The target was the transcriptional repressor PagR from Bacteroidota, possibly a single domain of it. Its binding site was a mostly helical surface, with hydrophobic side chains bordered by polar and charged groups.

Target sequence: MEFTKLDIKEQKIDKTQFEEAAYMLKALANEIRLSVISLLSNEKEKSVSELMEIIDCEQSLLSYHLTDMRAKGILNCRRSGKNCFYSIKNAKVIQMLSCIVDCN

Starting minibinder, 91 residues: SRFIRRILENAKDAIIEILKGSPDGSENALLGAALLSQFMIALALNQPDPKKYLERVRSILKDVREEVKDRPAAVELIDEAIAEAEKELAN

The binder's first helix laid Phe3, Ile4 and Ile7 across the region of target Glu31, Leu34 and Val101. Its second helix set Leu31, Leu35, Leu36, Phe39 and Leu43 against a patch including target Phe18, Leu25, Ala29, Leu34 and Met96. All structures here were modelled, and the outcomes were predicted from them rather than measured. Each round made substitutions in the working design, meaning the best binder so far.

## Round 1: Phe39Tyr

Binder Phe39, in the second helix, rested against target Ala29, Leu34 and Leu97. With tyrosine there, computed binding went down. The new ring kept those partners, added target Leu25 and Leu28, and hydrogen-bonded to the Leu28 backbone, but binder Phe3 lost target Ser35 and Ser38. Accommodating a hydroxyl in this hydrophobic pocket probably cost more than the bond returned.

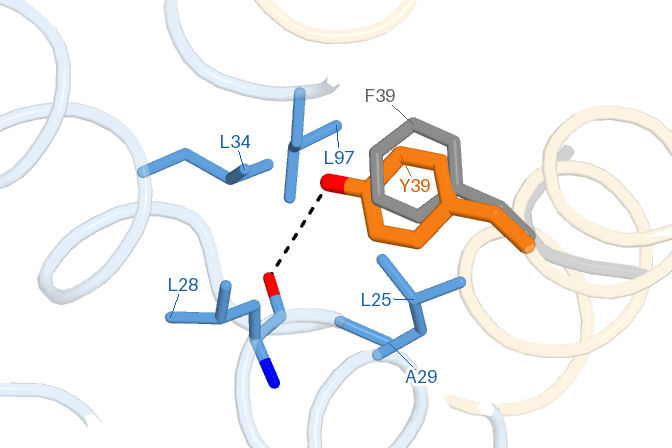
Phe39Tyr, with the old side chain gray, the new one orange, and target Leu25, Leu28, Ala29, Leu34 and Leu97 blue. These views use one predicted model apiece and draw its polar contacts as dashes; only those that persist from model to model count as bonds in the text.

## Round 2: Leu43Ser

Binder Leu43, one turn further along, covered target Ala29 and Leu34. The serine variant was a poorer predicted binder. Ser43 only grazed Ala29, and the binder moved, gaining some second-helix contacts while losing some from Phe3 and Ile4. A small polar residue likely left this hydrophobic spot poorly covered.

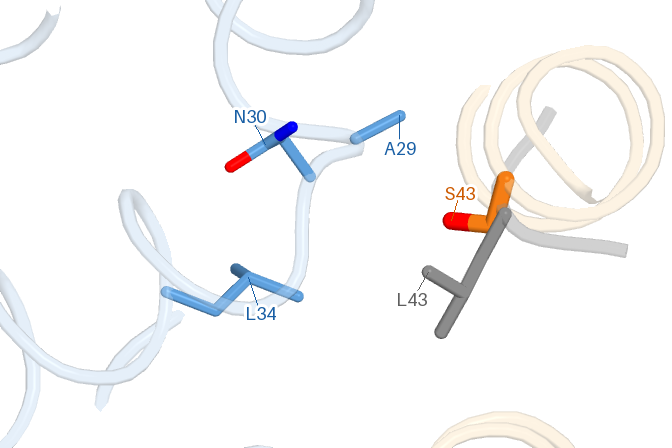
Leu43Ser beside target Ala29, Asn30 and Leu34.

## Round 3: Gln47Met

Binder Gln47, in the loop after the second helix, hardly reached target Glu31. Predicted affinity was higher with methionine, and this became the working design. Met47 settled against Glu31, presumably using its flexible nonpolar chain to cover the glutamate's methylene groups. Even a charged residue offers some carbon surface for packing.

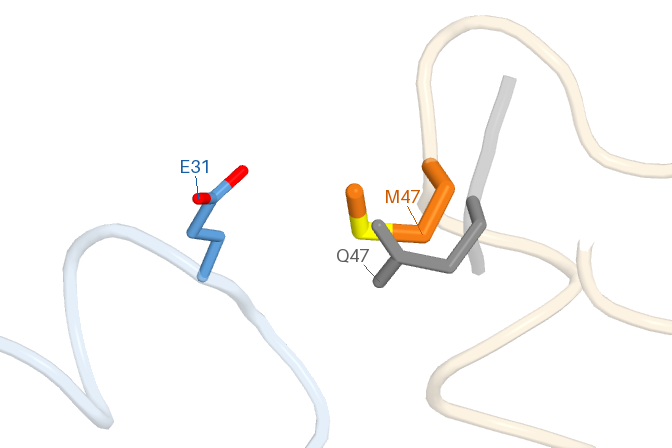
Gln47Met beside target Glu31.

## Round 4: Phe39Leu

In the new working design, binder Phe39 touched target Leu25, Ala29, Leu34 and Leu97. Leucine sent computed binding sharply down. The complex could not be modelled reliably, so the new contacts were unknown. Since leucine is also hydrophobic, the ring's size and shape probably mattered.

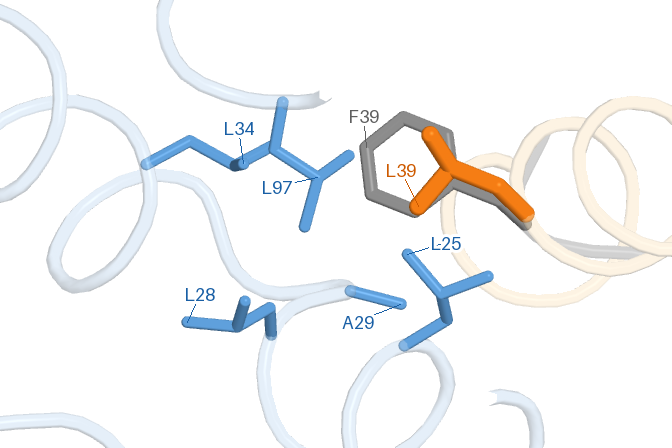
Phe39Leu among target Leu25, Leu28, Ala29, Leu34 and Leu97.

## Round 5: Asn28Asp+Phe39Ile

Binder Asn28, early in the second helix, touched target Ile13 and hydrogen-bonded to the target's Gln11 backbone, while binder Phe39 occupied its leucine-lined pocket. The pair gave a far poorer predicted binder, with no trustworthy placement on the target. Losing the ring was a plausible cause given round 4, but neither substitution was tested alone.

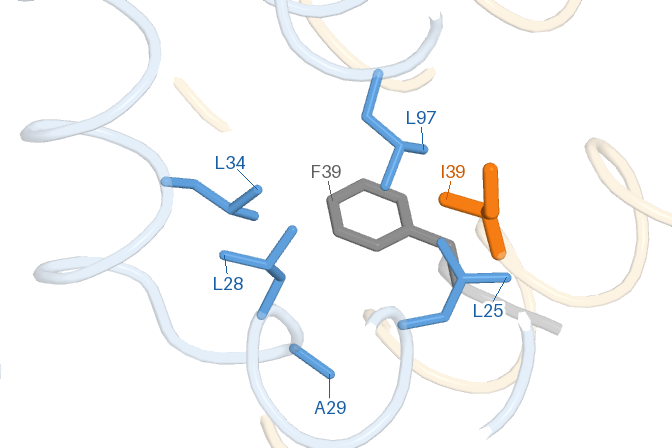
Phe39Ile among target Leu25, Leu28, Ala29, Leu34 and Leu97.

## Round 6: Phe3Tyr+Leu43Ile

Binder Phe3, in the first helix, lay against target Leu34, Ser35, Ser38 and Val101, and binder Leu43 met target Ala29, Asn30 and Leu34. Predicted affinity was much lower with both replaced. Tyr3 hydrogen-bonded to the Leu34 backbone but lost Val101, Ile43 lost Asn30, and binder Phe39 came away from Ala29. The hydroxyl may have pulled the ring out of position, though this round alone could not separate the substitutions.

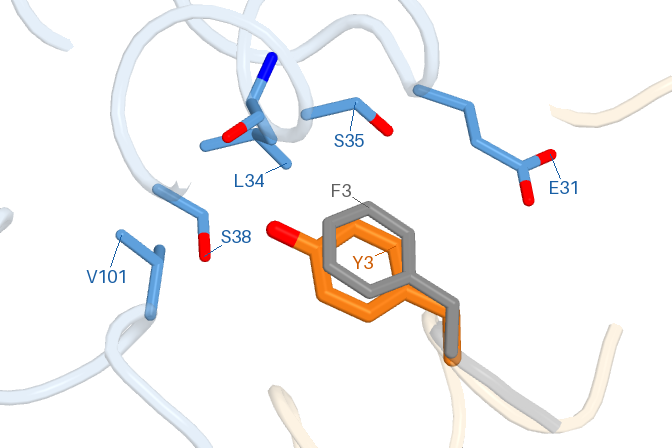
Phe3Tyr with target Glu31, Leu34, Ser35, Ser38 and Val101.

## Round 7: Phe3His

Binder Phe3 was next changed alone, from the same seat between target Leu34, Ser35, Ser38 and Val101. Computed binding fell steeply. His3 lost Leu34 and merely brushed the others, although binder Arg6 gained a hydrogen bond to the target's Cys103 backbone. A smaller, more polar ring apparently could not replace phenylalanine's hydrophobic face.

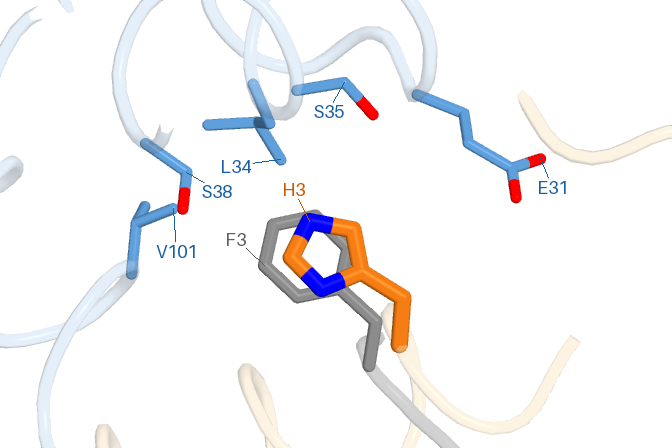
Phe3His with target Glu31, Leu34, Ser35, Ser38 and Val101.

## Round 8: Phe39Glu

Glutamate replaced the binder ring that contacted target Leu25, Ala29, Leu34 and Leu97. The result was a much poorer predicted binder, and no dependable arrangement of the complex emerged. Beyond removing the ring, this substitution would probably have forced a carboxylate to shed its water among nonpolar side chains.

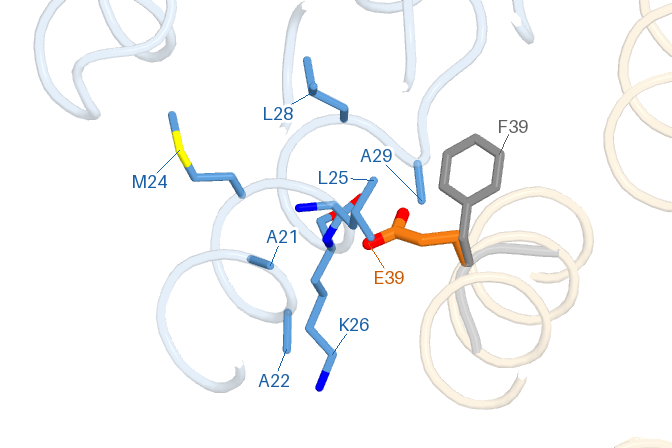
Phe39Glu laid onto the earlier design's pose, with nearby target residues including Leu25, Lys26, Leu28 and Ala29.

## Round 9: Leu43Ile

Binder Leu43, touching target Ala29, Asn30 and Leu34, now became isoleucine with no accompanying change. Predicted affinity was about the same, and the working design kept leucine. Ile43 still covered Ala29 and Leu34, which seemed sufficient. This pointed to Phe3Tyr as the main liability in round 6.

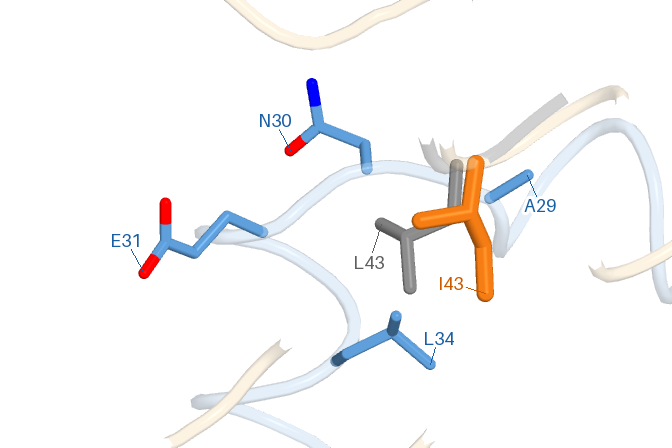
Leu43Ile beside target Ala29, Asn30, Glu31 and Leu34.

## Round 10: Ile4Val

Binder Ile4, near the start of the first helix, leaned on target Glu31. Valine left computed binding essentially unchanged and was not adopted. It kept the Glu31 contact, suggesting that isoleucine's extra carbon contributed little.

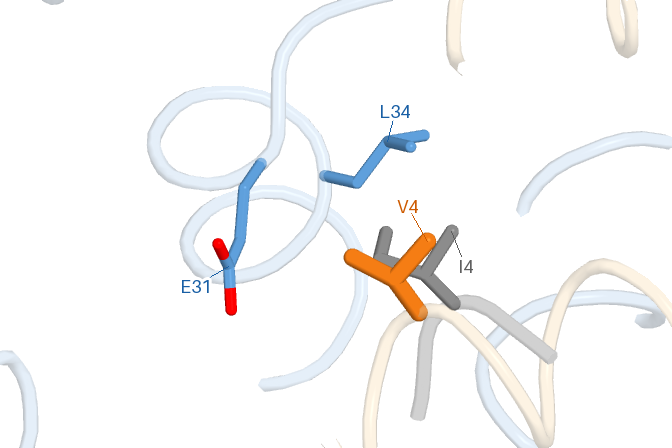
Ile4Val near target Glu31 and Leu34.

## Round 11: Ile4Leu

The same binder Ile4, against target Glu31, was changed to leucine. This time predicted affinity was lower. Leu4 also touched Glu31, so the contacts did not explain the difference. Isoleucine and valine both branch at the beta carbon, and that shape may have fitted better here.

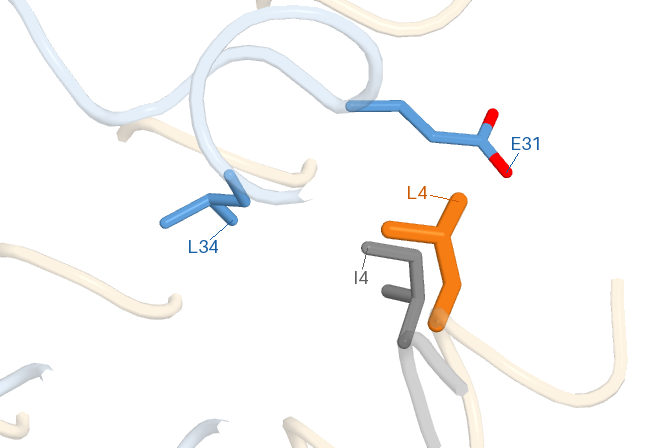
Ile4Leu near target Glu31 and Leu34.

## Round 12: Leu31Ala

Binder Leu31, in the second helix, contacted target Ile13 and Phe18. The alanine variant was a comparable predicted binder, and leucine stayed. Ala31 retained Phe18 but lost Ile13, so that longer reach appeared dispensable.

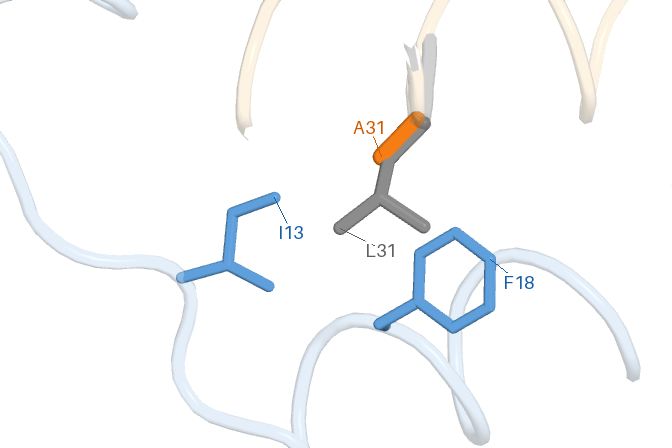
Leu31Ala with target Ile13 and Phe18.

## Round 13: Glu17Ser+Ala42Asp

Binder Glu17, in the first helix, had no lasting target contact, and binder Ala42, in the second, only skimmed target Ala29. Computed binding went up, and both substitutions entered the working design. Asp42 formed a salt bridge with target Lys26, while Ser17 found no regular partner. Binder Leu35 lost target Ala21, and binder Phe39 lost target Leu97. The charge pair at the rim of the hydrophobic patch was a plausible explanation, but neither substitution was isolated.

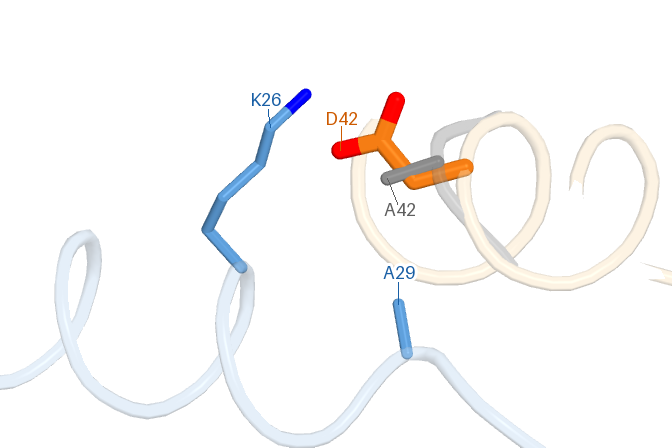
Ala42Asp with target Lys26 and Ala29.

## Round 14: Glu76Lys

Binder Glu76 sat in the fourth helix without a persistent target partner. Reversing its charge made no real difference to predicted affinity, so glutamate remained. Lys76 did not engage the target either, which probably explained the indifference.

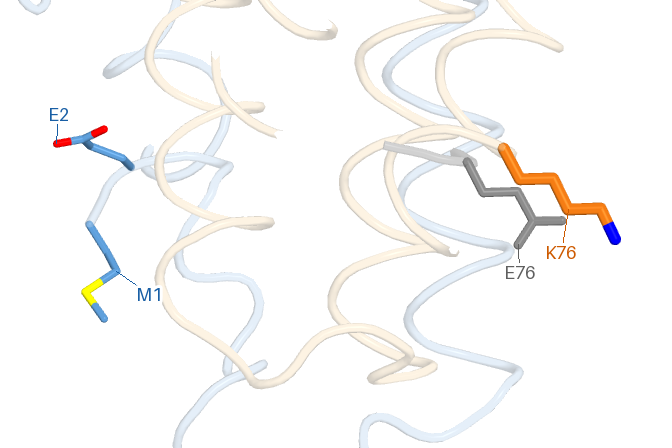
Glu76Lys with target Met1 and Glu2.

## Round 15: Phe39Leu

Leucine was tried again at binder Phe39, which now touched target Leu25, Ala29 and Leu34. Predicted affinity was far lower. The binder changed position, and Leu39 reached only Ala29, supporting the idea that a smaller aliphatic side chain could not span the pocket.

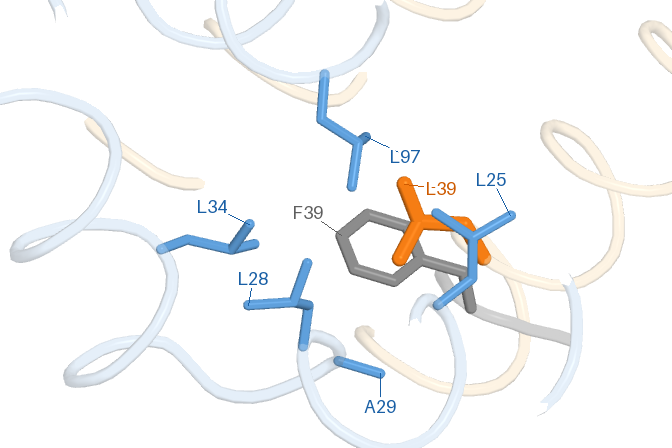
Phe39Leu surrounded by target Leu25, Leu28, Ala29, Leu34 and Leu97.

## Round 16: Ile7Val+Leu43Val

Binder Ile7, in the first helix, touched target Leu34 and Ile100, while binder Leu43 met target Ala29, Asn30 and Leu34. Computed binding held about level, and the pair was not kept. The binder resettled with its Val7 against target Ile100 and Val101, and its Val43 against Ala29 alone. Smaller side chains seemed tolerable in this combination, perhaps because they stayed hydrophobic, unlike the earlier Ser43.

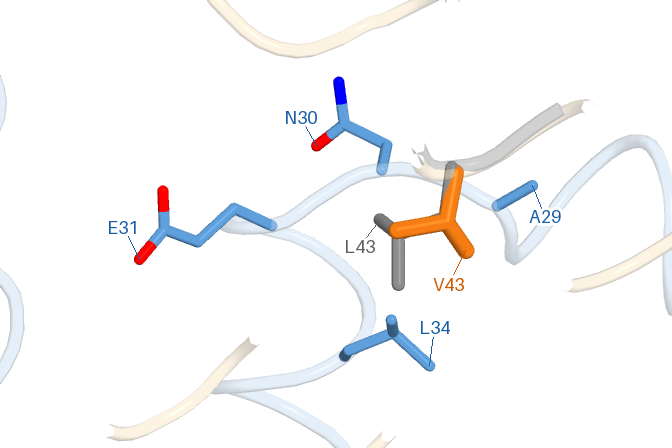
Leu43Val beside target Ala29, Asn30, Glu31 and Leu34.

## Round 17: Gly32Asn

Binder Gly32 lay within the second helix and made no consistent target contact. Asparagine gave a better predicted binder and was carried forward. Asn32 had no stable partner on the target either, but binder Leu35 regained target Ala21 and binder Phe39 regained target Leu97. The effect was probably indirect: glycine makes helices flexible, and replacing it may have steadied this one.

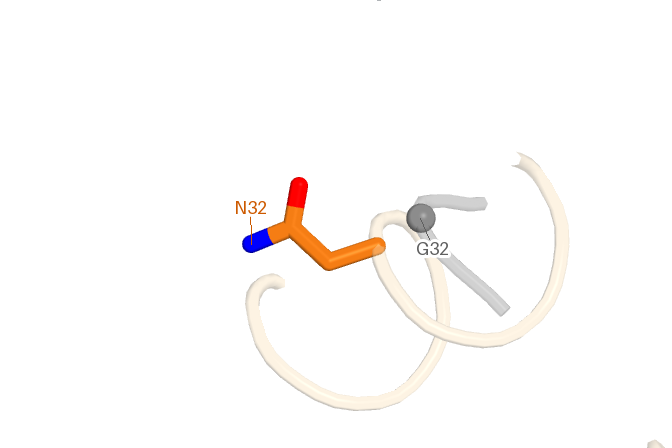
Gly32Asn, with no target residue close enough to be drawn.

## Round 18: Leu31Met

Binder Leu31 at this stage touched only target Phe18. With methionine, predicted affinity scarcely moved, and the working design stood. Met31 made the same contact, consistent with the tolerance seen for alanine.

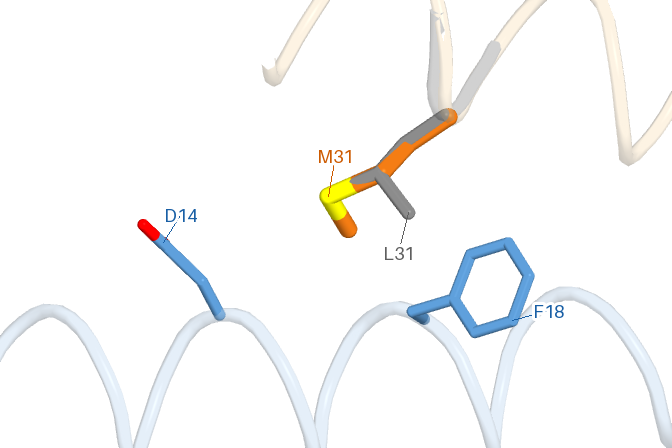
Leu31Met with target Asp14 and Phe18.

## Round 19: Glu27Asp

Binder Glu27, early in the second helix, had no sustained contact with the target. Shortening it to aspartate produced a similar predicted binder, which was not retained. Asp27 picked up target Ile13 while binder Leu35 lost target Ala21, changes that may have been minor or offset each other.

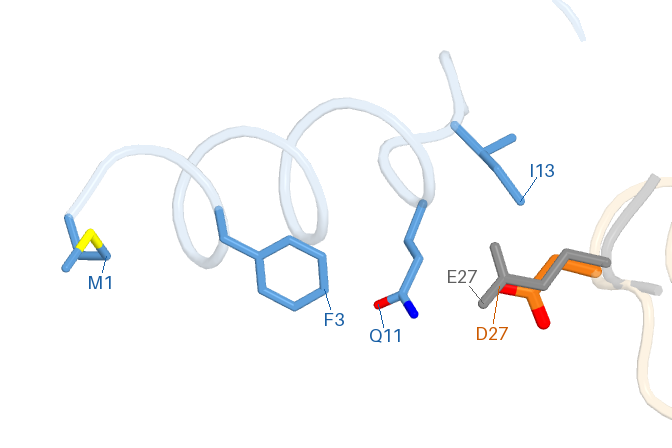
Glu27Asp with target Met1, Phe3, Gln11 and Ile13.

## The final design and the target's preferences

The best design overall came from round 17 and carried Glu17Ser+Gly32Asn+Ala42Asp+Gln47Met. It was a far better predicted binder than the start, with a confidently modelled interface.

Final sequence: SRFIRRILENAKDAIISILKGSPDGSENALLNAALLSQFMIDLALNMPDPKKYLERVRSILKDVREEVKDRPAAVELIDEAIAEAEKELAN

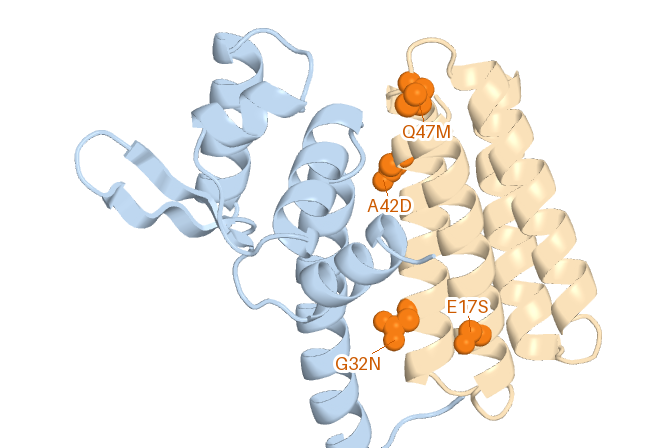
The whole final complex, with the target pale blue, the binder pale orange, and side chains that differ from the start as orange spheres.

Above all, the predictions favored two binder phenylalanines: Phe39 among target Leu25, Ala29, Leu34 and Leu97, and Phe3 against target Leu34, Ser35, Ser38 and Val101. Binder Leu35 and Leu36 extended the hydrophobic face, and binder Asn10 and Asn46 hydrogen-bonded to the target backbone, though none of these four was varied.

Around that core, the models preferred an aliphatic residue at binder position 43 and a beta-branched one at 4, while 31 accepted alanine, leucine or methionine. They favored methionine at 47 against target Glu31, asparagine over glycine at 32, and aspartate at 42 facing target Lys26, the last tested only alongside binder Ser17. The substitutions to avoid, by these predictions, were serine at 43, leucine at 4, a more polar ring at 3 or 39, and especially the loss of the aromatic ring at 39.